The target is the hydrogenase maturation protein HypC from Mycobacteriaceae: MCLGIPGQVVHMLEGYGDQLALVDVAGEHRKVNVGMLPEETFAPGDWVIIHMGFVVEKTDKAGADAAMEGLELMGRGRDIELSP

The starting design is a 63-residue minibinder with three helices: MSEPDRELYEKMASNLREMGDSLSEEEVRALAEEYIRRGRPNKAEMLMRAGRDVMAERAAAAQ

Predicted starting complex, target first:
């Protein structure tokens, strides 16, 4: 049931053929490959699901919250995009 | 191959080439299997095709 790790787009990285984005994952910025979704655009604040260094799904806050709750059931991740 | 499929294939292949040897054949297959699980068999097919082609390029260059 591990469907991926939620993240939030910070911005696209220029100079990489528009295939890398900087994504905030649990408070760390990561370079994540978006090339599996070439039909999508990514803007700051967009929510994504990450698997093996690739964005595999563009989602919304509700989808990211659901993914985070699944991770909490398997471990402890209280600081990621939970309601105050 | 349709135009959207070719475009998807090409971008996936370009990304795989850029990562060099840091992404294994097993990891490519695992990602494709994840797309199958997510109901995206066309993306899985394009990824599998791109992965096979890039790995074949690497194998030929190593010989």
């Amino acid at each position: 049931m591990c469907l991926g790790i939620p993240g939030q787009v910070v911005h696209m990285l220029e100079g990489y053929g528009d295939q890398l984005a900087l994504v905030d994952v649990a408070g760390e910025h990561r370079k994540v490959n978006v090339g599996m979704l070439p039909e999508e655009t990514f803007a700051p604040g967009d929510w994504v699901i990450i698997h093996m260094g690739f964005v595999v799904e563009k989602t919304d806050k509700a989808g990211a919250d659901a993914a985070m709750e699944g991770l909490e059931l398997m471990g402890r991740g209280r600081d990621i995009e939970l309601s105050p | 191959m349709s135009e959207p499929d070719r475009e998807l294939y090409e971008k996936m292949a370009s990304n795989l080439r850029e990562m060099g040897d840091s992404l294994s054949e097993e990891e490519v297959r695992a990602l494709a299997e994840e797309y199958i699980r997510r109901g995206r068999p066309n993306k899985a097919e394009m990824l599998m095709r791109a992965g096979r082609d890039v790995m074949a390029e690497r194998a030929a260059a190593a010989q």

The site on HypC spans strands and loops. Its Met36, Pro38, Met52, Phe54 and Val56 offer nonpolar surface, while Gln19 and the acidic Glu39 and Glu57 offer polar partners. All structures and outcomes here are computed predictions, and none is a laboratory measurement. Each trial alters the binder and is compared with the current lead, the best design up to that point.

What happens with Ala30→Lys in helix 2, where the alanine rests against the target's Met52? Predicted affinity is essentially unchanged, and the starting design remains the current lead. Lysine also meets Met52, presumably through the hydrocarbon part of its side chain, while the binder's Arg38 loses its contact with the target's Val56.

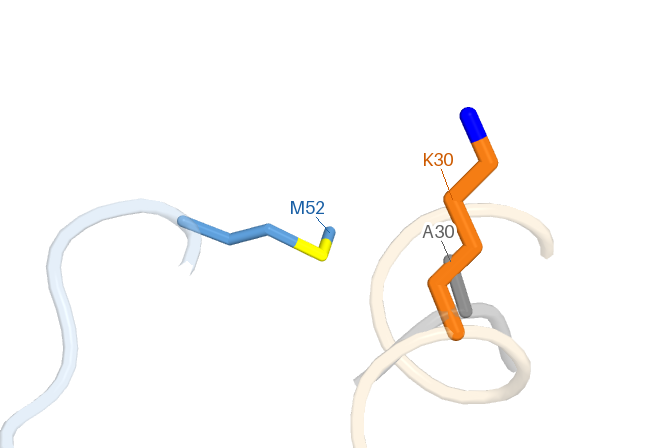
Ala30→Lys is shown beside the target's Met52, with the old side chain gray, the new one orange and the target residue blue. Throughout, dashed lines are the polar contacts of just the one model drawn; some don't hold up in repeat predictions, and the text doesn't count them.

How does the binder respond to Asp21→Gly, at a loop residue with no lasting contact with HypC? It is predicted to bind more weakly and has no reliable placement on the target. Contacts do not explain this, though glycine may loosen the loop between the first two helices.

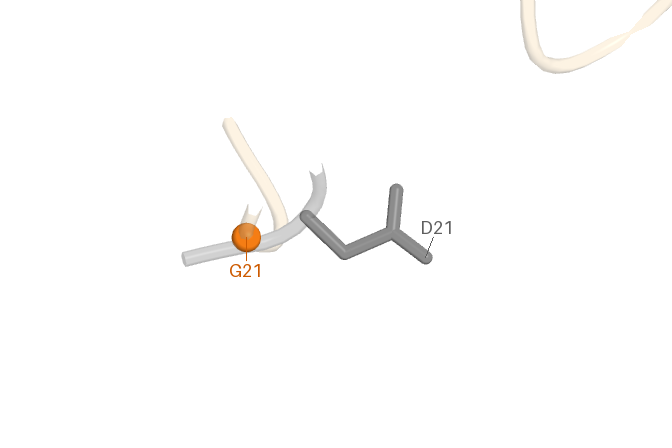
Asp21→Gly is laid onto the earlier design's pose, with no target residue close enough to draw.

What comes of pairing Glu18→Tyr with Lys43→Glu? Glu18 in helix 1 only grazes the target's Tyr16 and Gln19, whereas Lys43 in helix 3 forms a hydrogen bond to the target's Met36 backbone and a salt bridge with its Glu39. The pair is computed to be unfavorable, leaving the binding geometry uncertain. Placing a negative charge beside Glu39 is a plausible cause, although the tyrosine may contribute.

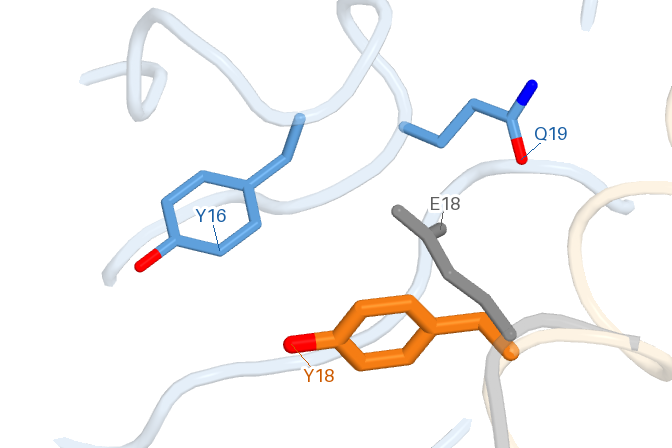
Glu18→Tyr is overlaid on the earlier pose near the target's Tyr16 and Gln19.

Leu8 and Lys11 in helix 1 both lie against the target's Pro38, so what do Leu8→Phe and Lys11→Leu do? Predicted affinity is lower, and no dependable complex emerges. Both new side chains are nonpolar, but a ring and a branched chain may fit around the proline less well than the original pair.

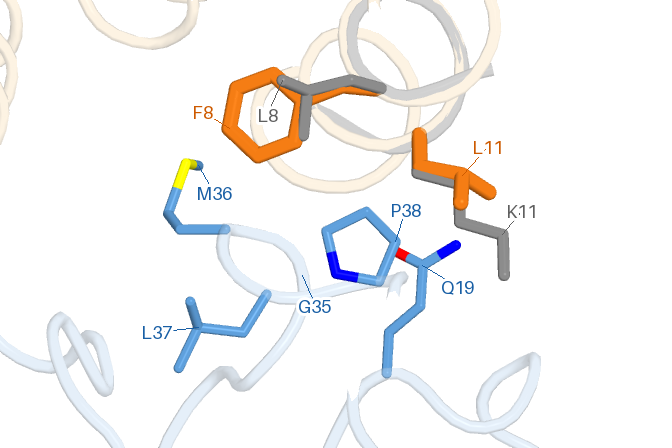
Leu8→Phe and Lys11→Leu are overlaid on the earlier pose near the target's Gln19, Met36 and Pro38.

What is the effect of combining Glu18→Leu, Glu25→Leu and Ala30→Lys? Glu18 brushes the target's Tyr16 and Gln19, Glu25 in helix 2 has no regular partner on HypC, and Ala30 touches the target's Met52. This variant is predicted to bind more tightly and becomes the current lead, with all three changes kept.

Leu18 now packs against the target's Tyr16, and the binder's Asn15 gains a contact with the target's Met36. Leu25 stays out of the interface, and Lys30 remains on Met52. A nonpolar leucine plausibly suits the tyrosine ring better than glutamate does. Ala30→Lys made little difference alone, but the trial cannot assign the gain to any one change.

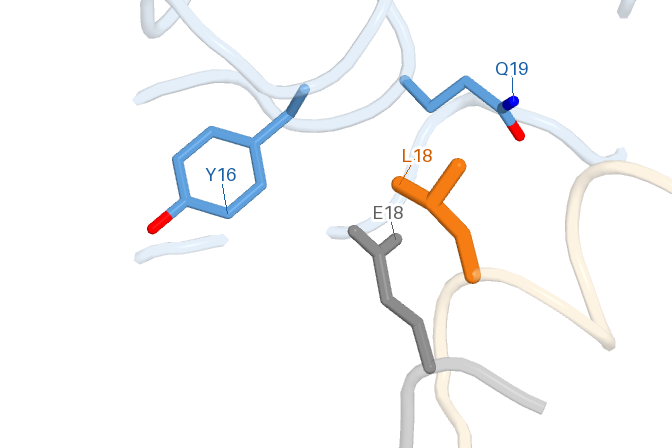
Glu18→Leu is shown with the target's Tyr16 and Gln19.

How do Gly20→Arg and Leu31→Tyr fare together? Gly20 is a loop residue without a steady target contact, while Leu31 in helix 2 sits against the target's Phe54. Predicted affinity is much lower, with no well-defined binding arrangement. Tyrosine may crowd a space that fits leucine, and the loop may also need the backbone freedom of glycine.

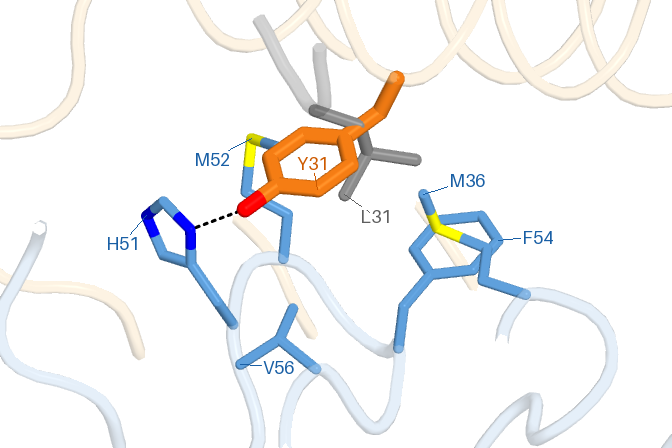
Leu31→Tyr appears among the target's Met36, His51, Met52, Phe54 and Val56.

What about Glu34→Asn in helix 2, where the glutamate of the current lead lies along the target's Cys2 and His51? The change is computed to be unfavorable, and the binder's position becomes uncertain. Asparagine is shorter and uncharged, so it may lack the reach or the charge that suits this spot.

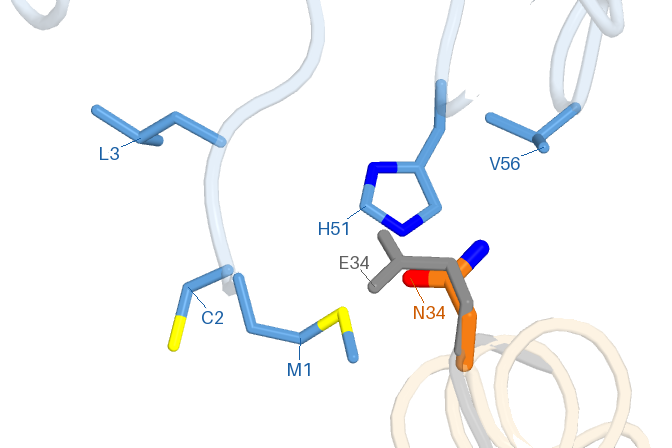
Glu34→Asn is shown near the target's Cys2, Leu3, His51 and Val56.

Does Ser22→Asp matter, at a loop position that makes no consistent contact with HypC? Predicted affinity stays about level, and the change is not kept. Aspartate finds no steady partner on the target either, which suggests that its added charge is simply tolerated.

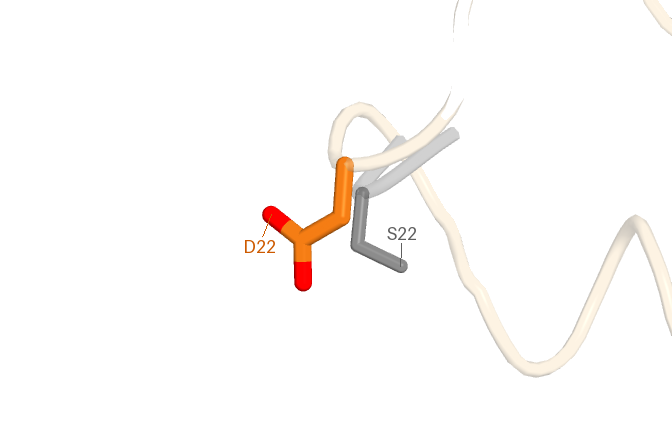
Ser22→Asp is shown with no target residue near enough to draw.

What follows from Lys11→Phe, Tyr35→Trp and Lys43→Ser? Lys11 touches the target's Pro38, Tyr35 in helix 2 lies on its Met36 and Val56, and Lys43 bonds to its Met36 backbone and Glu39. The variant is predicted to bind far more weakly and cannot be placed with confidence. Serine cannot form the salt bridge, and the two bulky rings may fit poorly, but these effects cannot be separated.

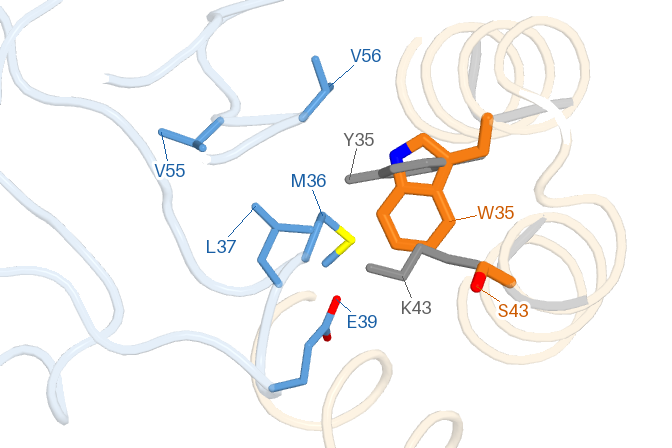
Tyr35→Trp and Lys43→Ser are laid onto the earlier pose beside the target's Met36, Leu37, Glu39 and Val56.

How does Leu31→Trp perform, replacing the leucine that meets the target's Phe54? It is computed to be strongly unfavorable, with no reliable bound structure. As this change stands alone, it suggests that nonpolar character is not enough at position 31: the large indole probably exceeds the room available.

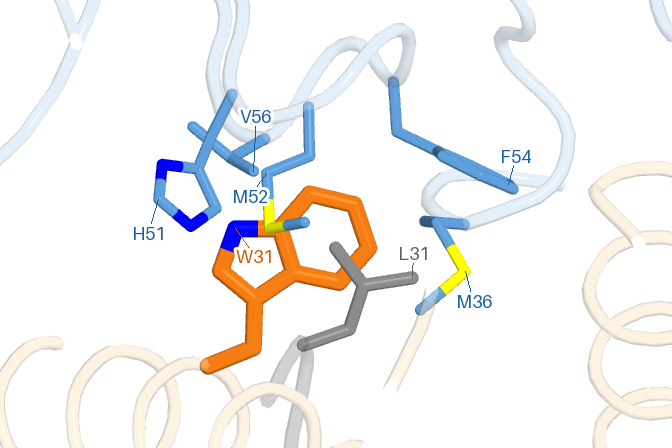
Leu31→Trp is drawn with the target's Met36, His51, Met52, Phe54 and Val56.

What if Leu31→Phe comes with Glu34→Ser, altering the binder's contacts with the target's Phe54 and with its Cys2 and His51, respectively? Predicted affinity is far lower, and the complex is poorly defined. Either change could be responsible, since the result fits both the other aromatic replacements at position 31 and the earlier shortening at position 34.

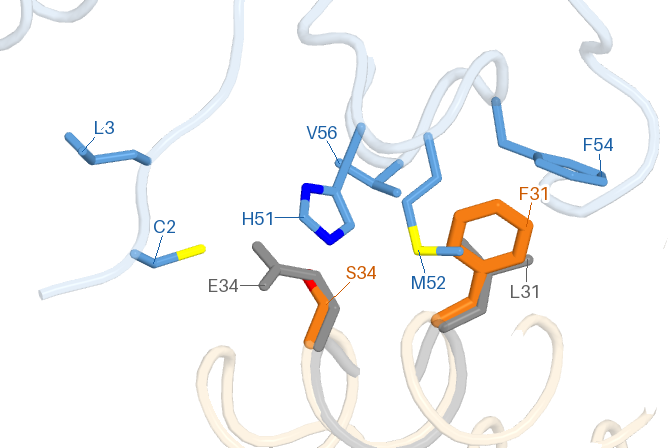
Leu31→Phe and Glu34→Ser are overlaid on the earlier pose near the target's Cys2, His51, Met52 and Phe54.

Leu23 reaches from the binder's loop to the target's Phe54, so what does Leu23→Ala do? The design is predicted to bind more weakly and has no clear docking position. Alanine's single methyl group probably cannot cover the aromatic ring as leucine does.

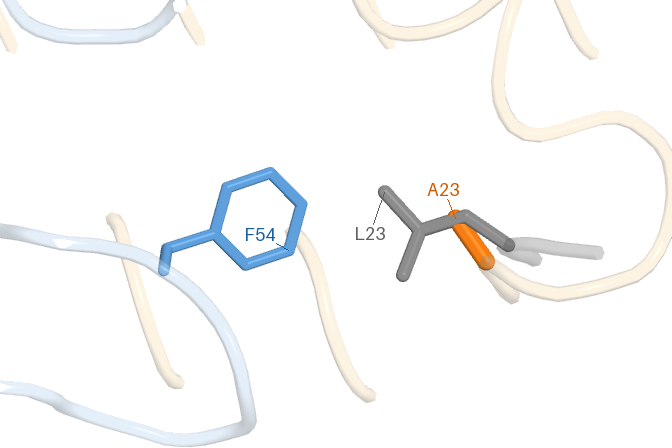
Leu23→Ala is shown next to the target's Phe54.

What results from Lys11→Trp, at the lysine that lies against the target's Pro38? The change is computed to be highly unfavorable, and no trustworthy pose remains. Aromatic rings often pack well on proline, but this spot may need a slender, flexible or charged side chain. That reading also fits the variants carrying leucine or phenylalanine here.

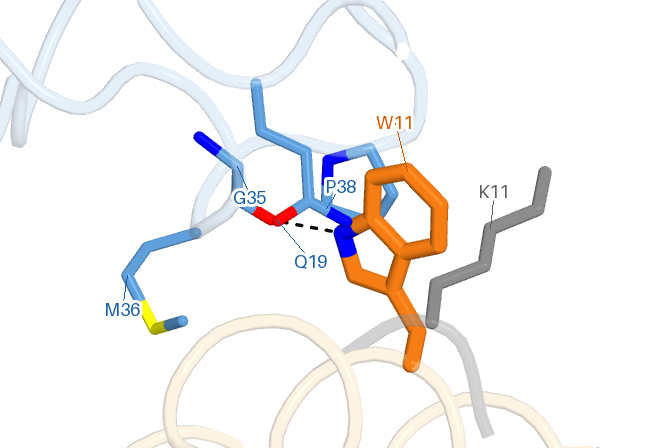
Lys11→Trp appears with the target's Gln19, Gly35, Met36 and Pro38.

How do Leu23→Ile and Arg38→Asn work in combination? Leu23 contacts the target's Phe54, while Arg38 in helix 2 lies against its Cys2 and Val56 and forms a salt bridge with its Glu57. The variant is predicted to bind much more weakly, without a settled position on HypC. Asparagine has neither the length nor the charge of arginine, a likely cost, though the isoleucine's share is not isolated.

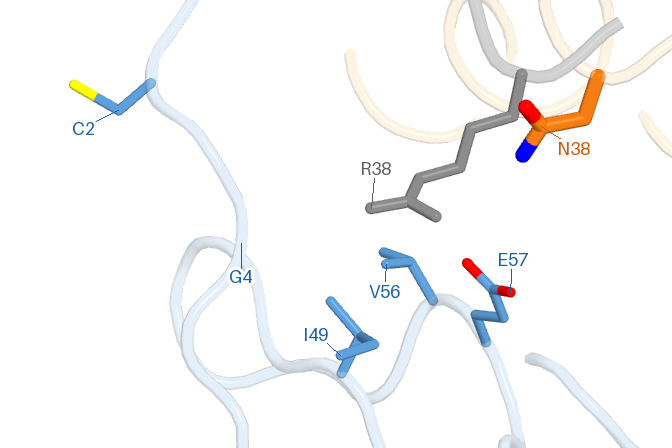
Arg38→Asn is shown among the target's Cys2, Gly4, Ile49, Val56 and Glu57.

What does Lys43→Phe do, where lysine engages the target's Met36 backbone and Glu39? Predicted affinity is sharply lower, and the binding mode is unresolved. A phenyl ring can supply neither the hydrogen bond nor the salt bridge. Together with the glutamate and serine variants, this points to a need for the lysine's positively charged amino group.

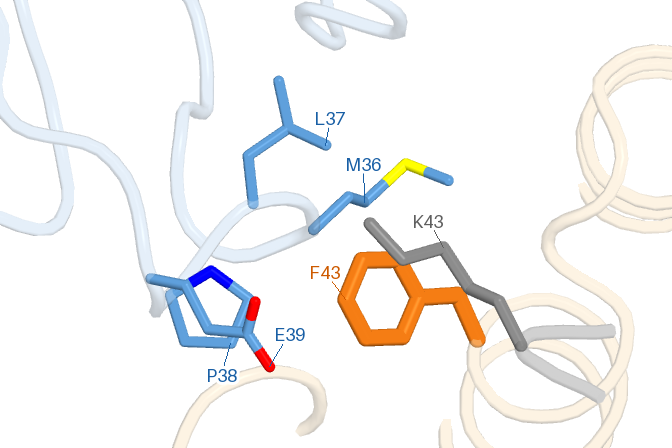
Lys43→Phe is drawn beside the target's Met36, Leu37, Pro38 and Glu39.

Does Ala13→Lys matter, at a helix 1 position with no regular contact with HypC? The change is computed to be favorable and joins the current lead. Lys13 also stays off the target, although the binder's Leu18 gains a contact with the target's Leu20. No direct interaction explains the result, so the lysine may act by subtly shifting or stabilizing its helix.

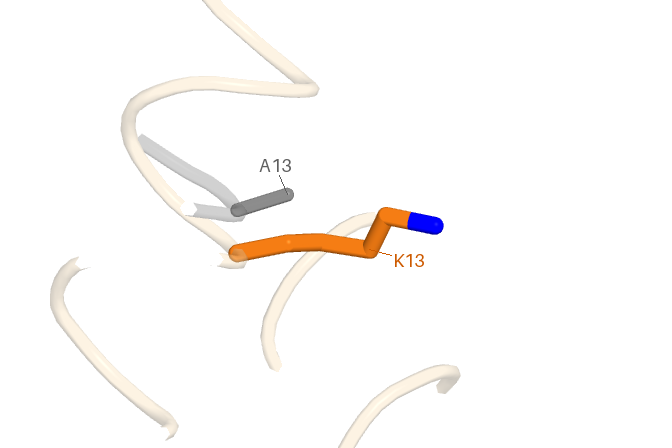
Ala13→Lys is shown with no target residue within drawing distance.

What happens when Leu23→Ile, at the loop contact with the target's Phe54, accompanies Glu27→Asp, at a helix 2 contact with its Met52? Predicted affinity is higher, and both changes pass into the current lead. Ile23 and Asp27 keep the same partners, so the contacts leave the gain unexplained, though a finer fit is possible. The result also hints that Arg38→Asn was the main liability when it was paired with Leu23→Ile.

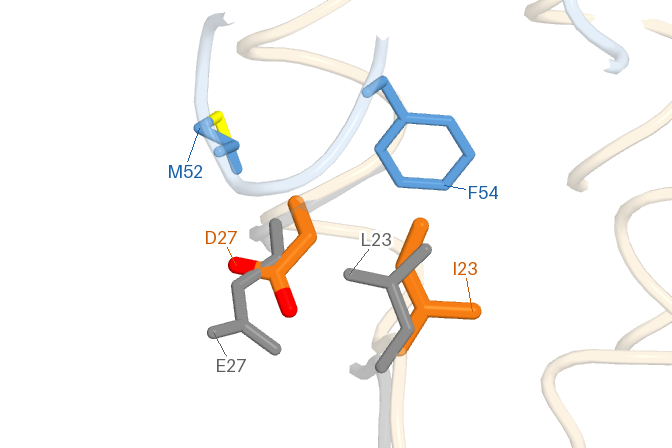
Leu23→Ile and Glu27→Asp appear with the target's Met52 and Phe54.

How does Tyr35→Phe fare, where the tyrosine rests on the target's Met36 and Val56? The design is predicted to bind much more tightly and becomes the current lead. Phe35 keeps both contacts and adds the target's Leu37, while the binder's Arg38 picks up a contact with the target's Cys2. Removing the hydroxyl probably lets the ring settle into this nonpolar patch without burying a polar group. Tryptophan, tried only alongside other changes, may have been too large.

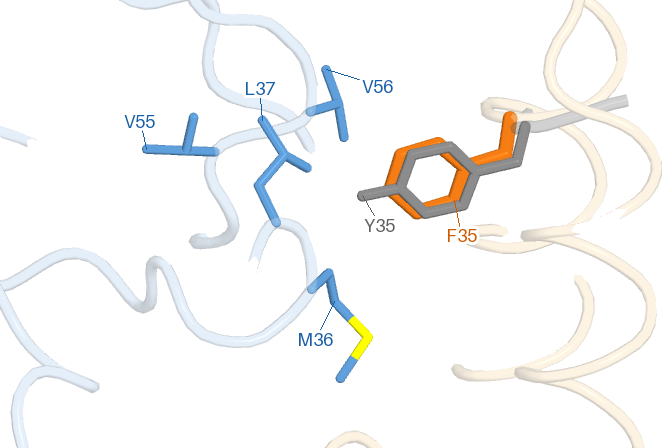
Tyr35→Phe is shown with the target's Met36, Leu37, Val55 and Val56.

The best design overall carries Ala13→Lys, Glu18→Leu, Leu23→Ile, Glu25→Leu, Glu27→Asp, Ala30→Lys and Tyr35→Phe. Its interface is modelled with confidence, and its predicted affinity is far higher than that of the starting design.

Its sequence is: MSEPDRELYEKMKSNLRLMGDSISLEDVRKLAEEFIRRGRPNKAEMLMRAGRDVMAERAAAAQ

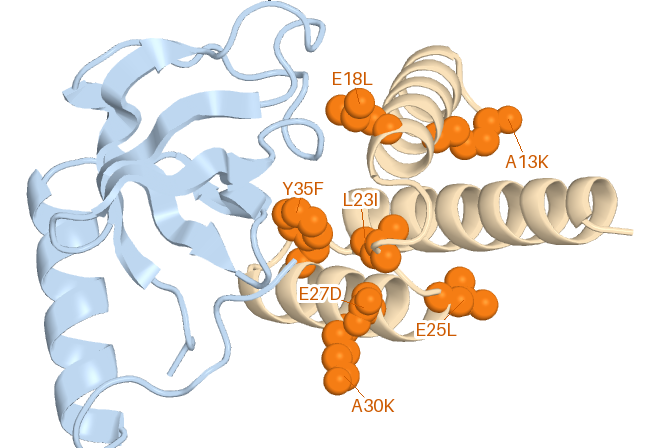
The whole final complex shows HypC in pale blue and the binder in pale orange, with side chains that differ from the start as orange spheres.

The predictions favor a binder that covers HypC's nonpolar surface with closely sized side chains. That means phenylalanine at binder position 35 against the target's Met36, Leu37 and Val56, leucine at 31 against its Met36 and Phe54, and isoleucine or leucine at 23 against its Phe54. The binder's Met12, Leu16, Met19 and Leu47 complete this packing, and its Asn15 hydrogen bonds to the target's Gln19 and Asn33, though none of these was varied. Leucine at 18, which ends up against the target's Gln19, and Asp27 and Lys30, beside its Met52, are favored only as parts of combinations.

Around that core, the predictions favor long, charged binder side chains: Lys43 and Arg40 facing the target's Glu39, Arg38 facing its Glu57, Glu34 along its His51 and Lys11 along its Pro38. They argue against aromatic rings at binder positions 11 and 31, shorter side chains at 23 and 34, glycine at 21, and loss of the positive charge at 43 and probably at 38.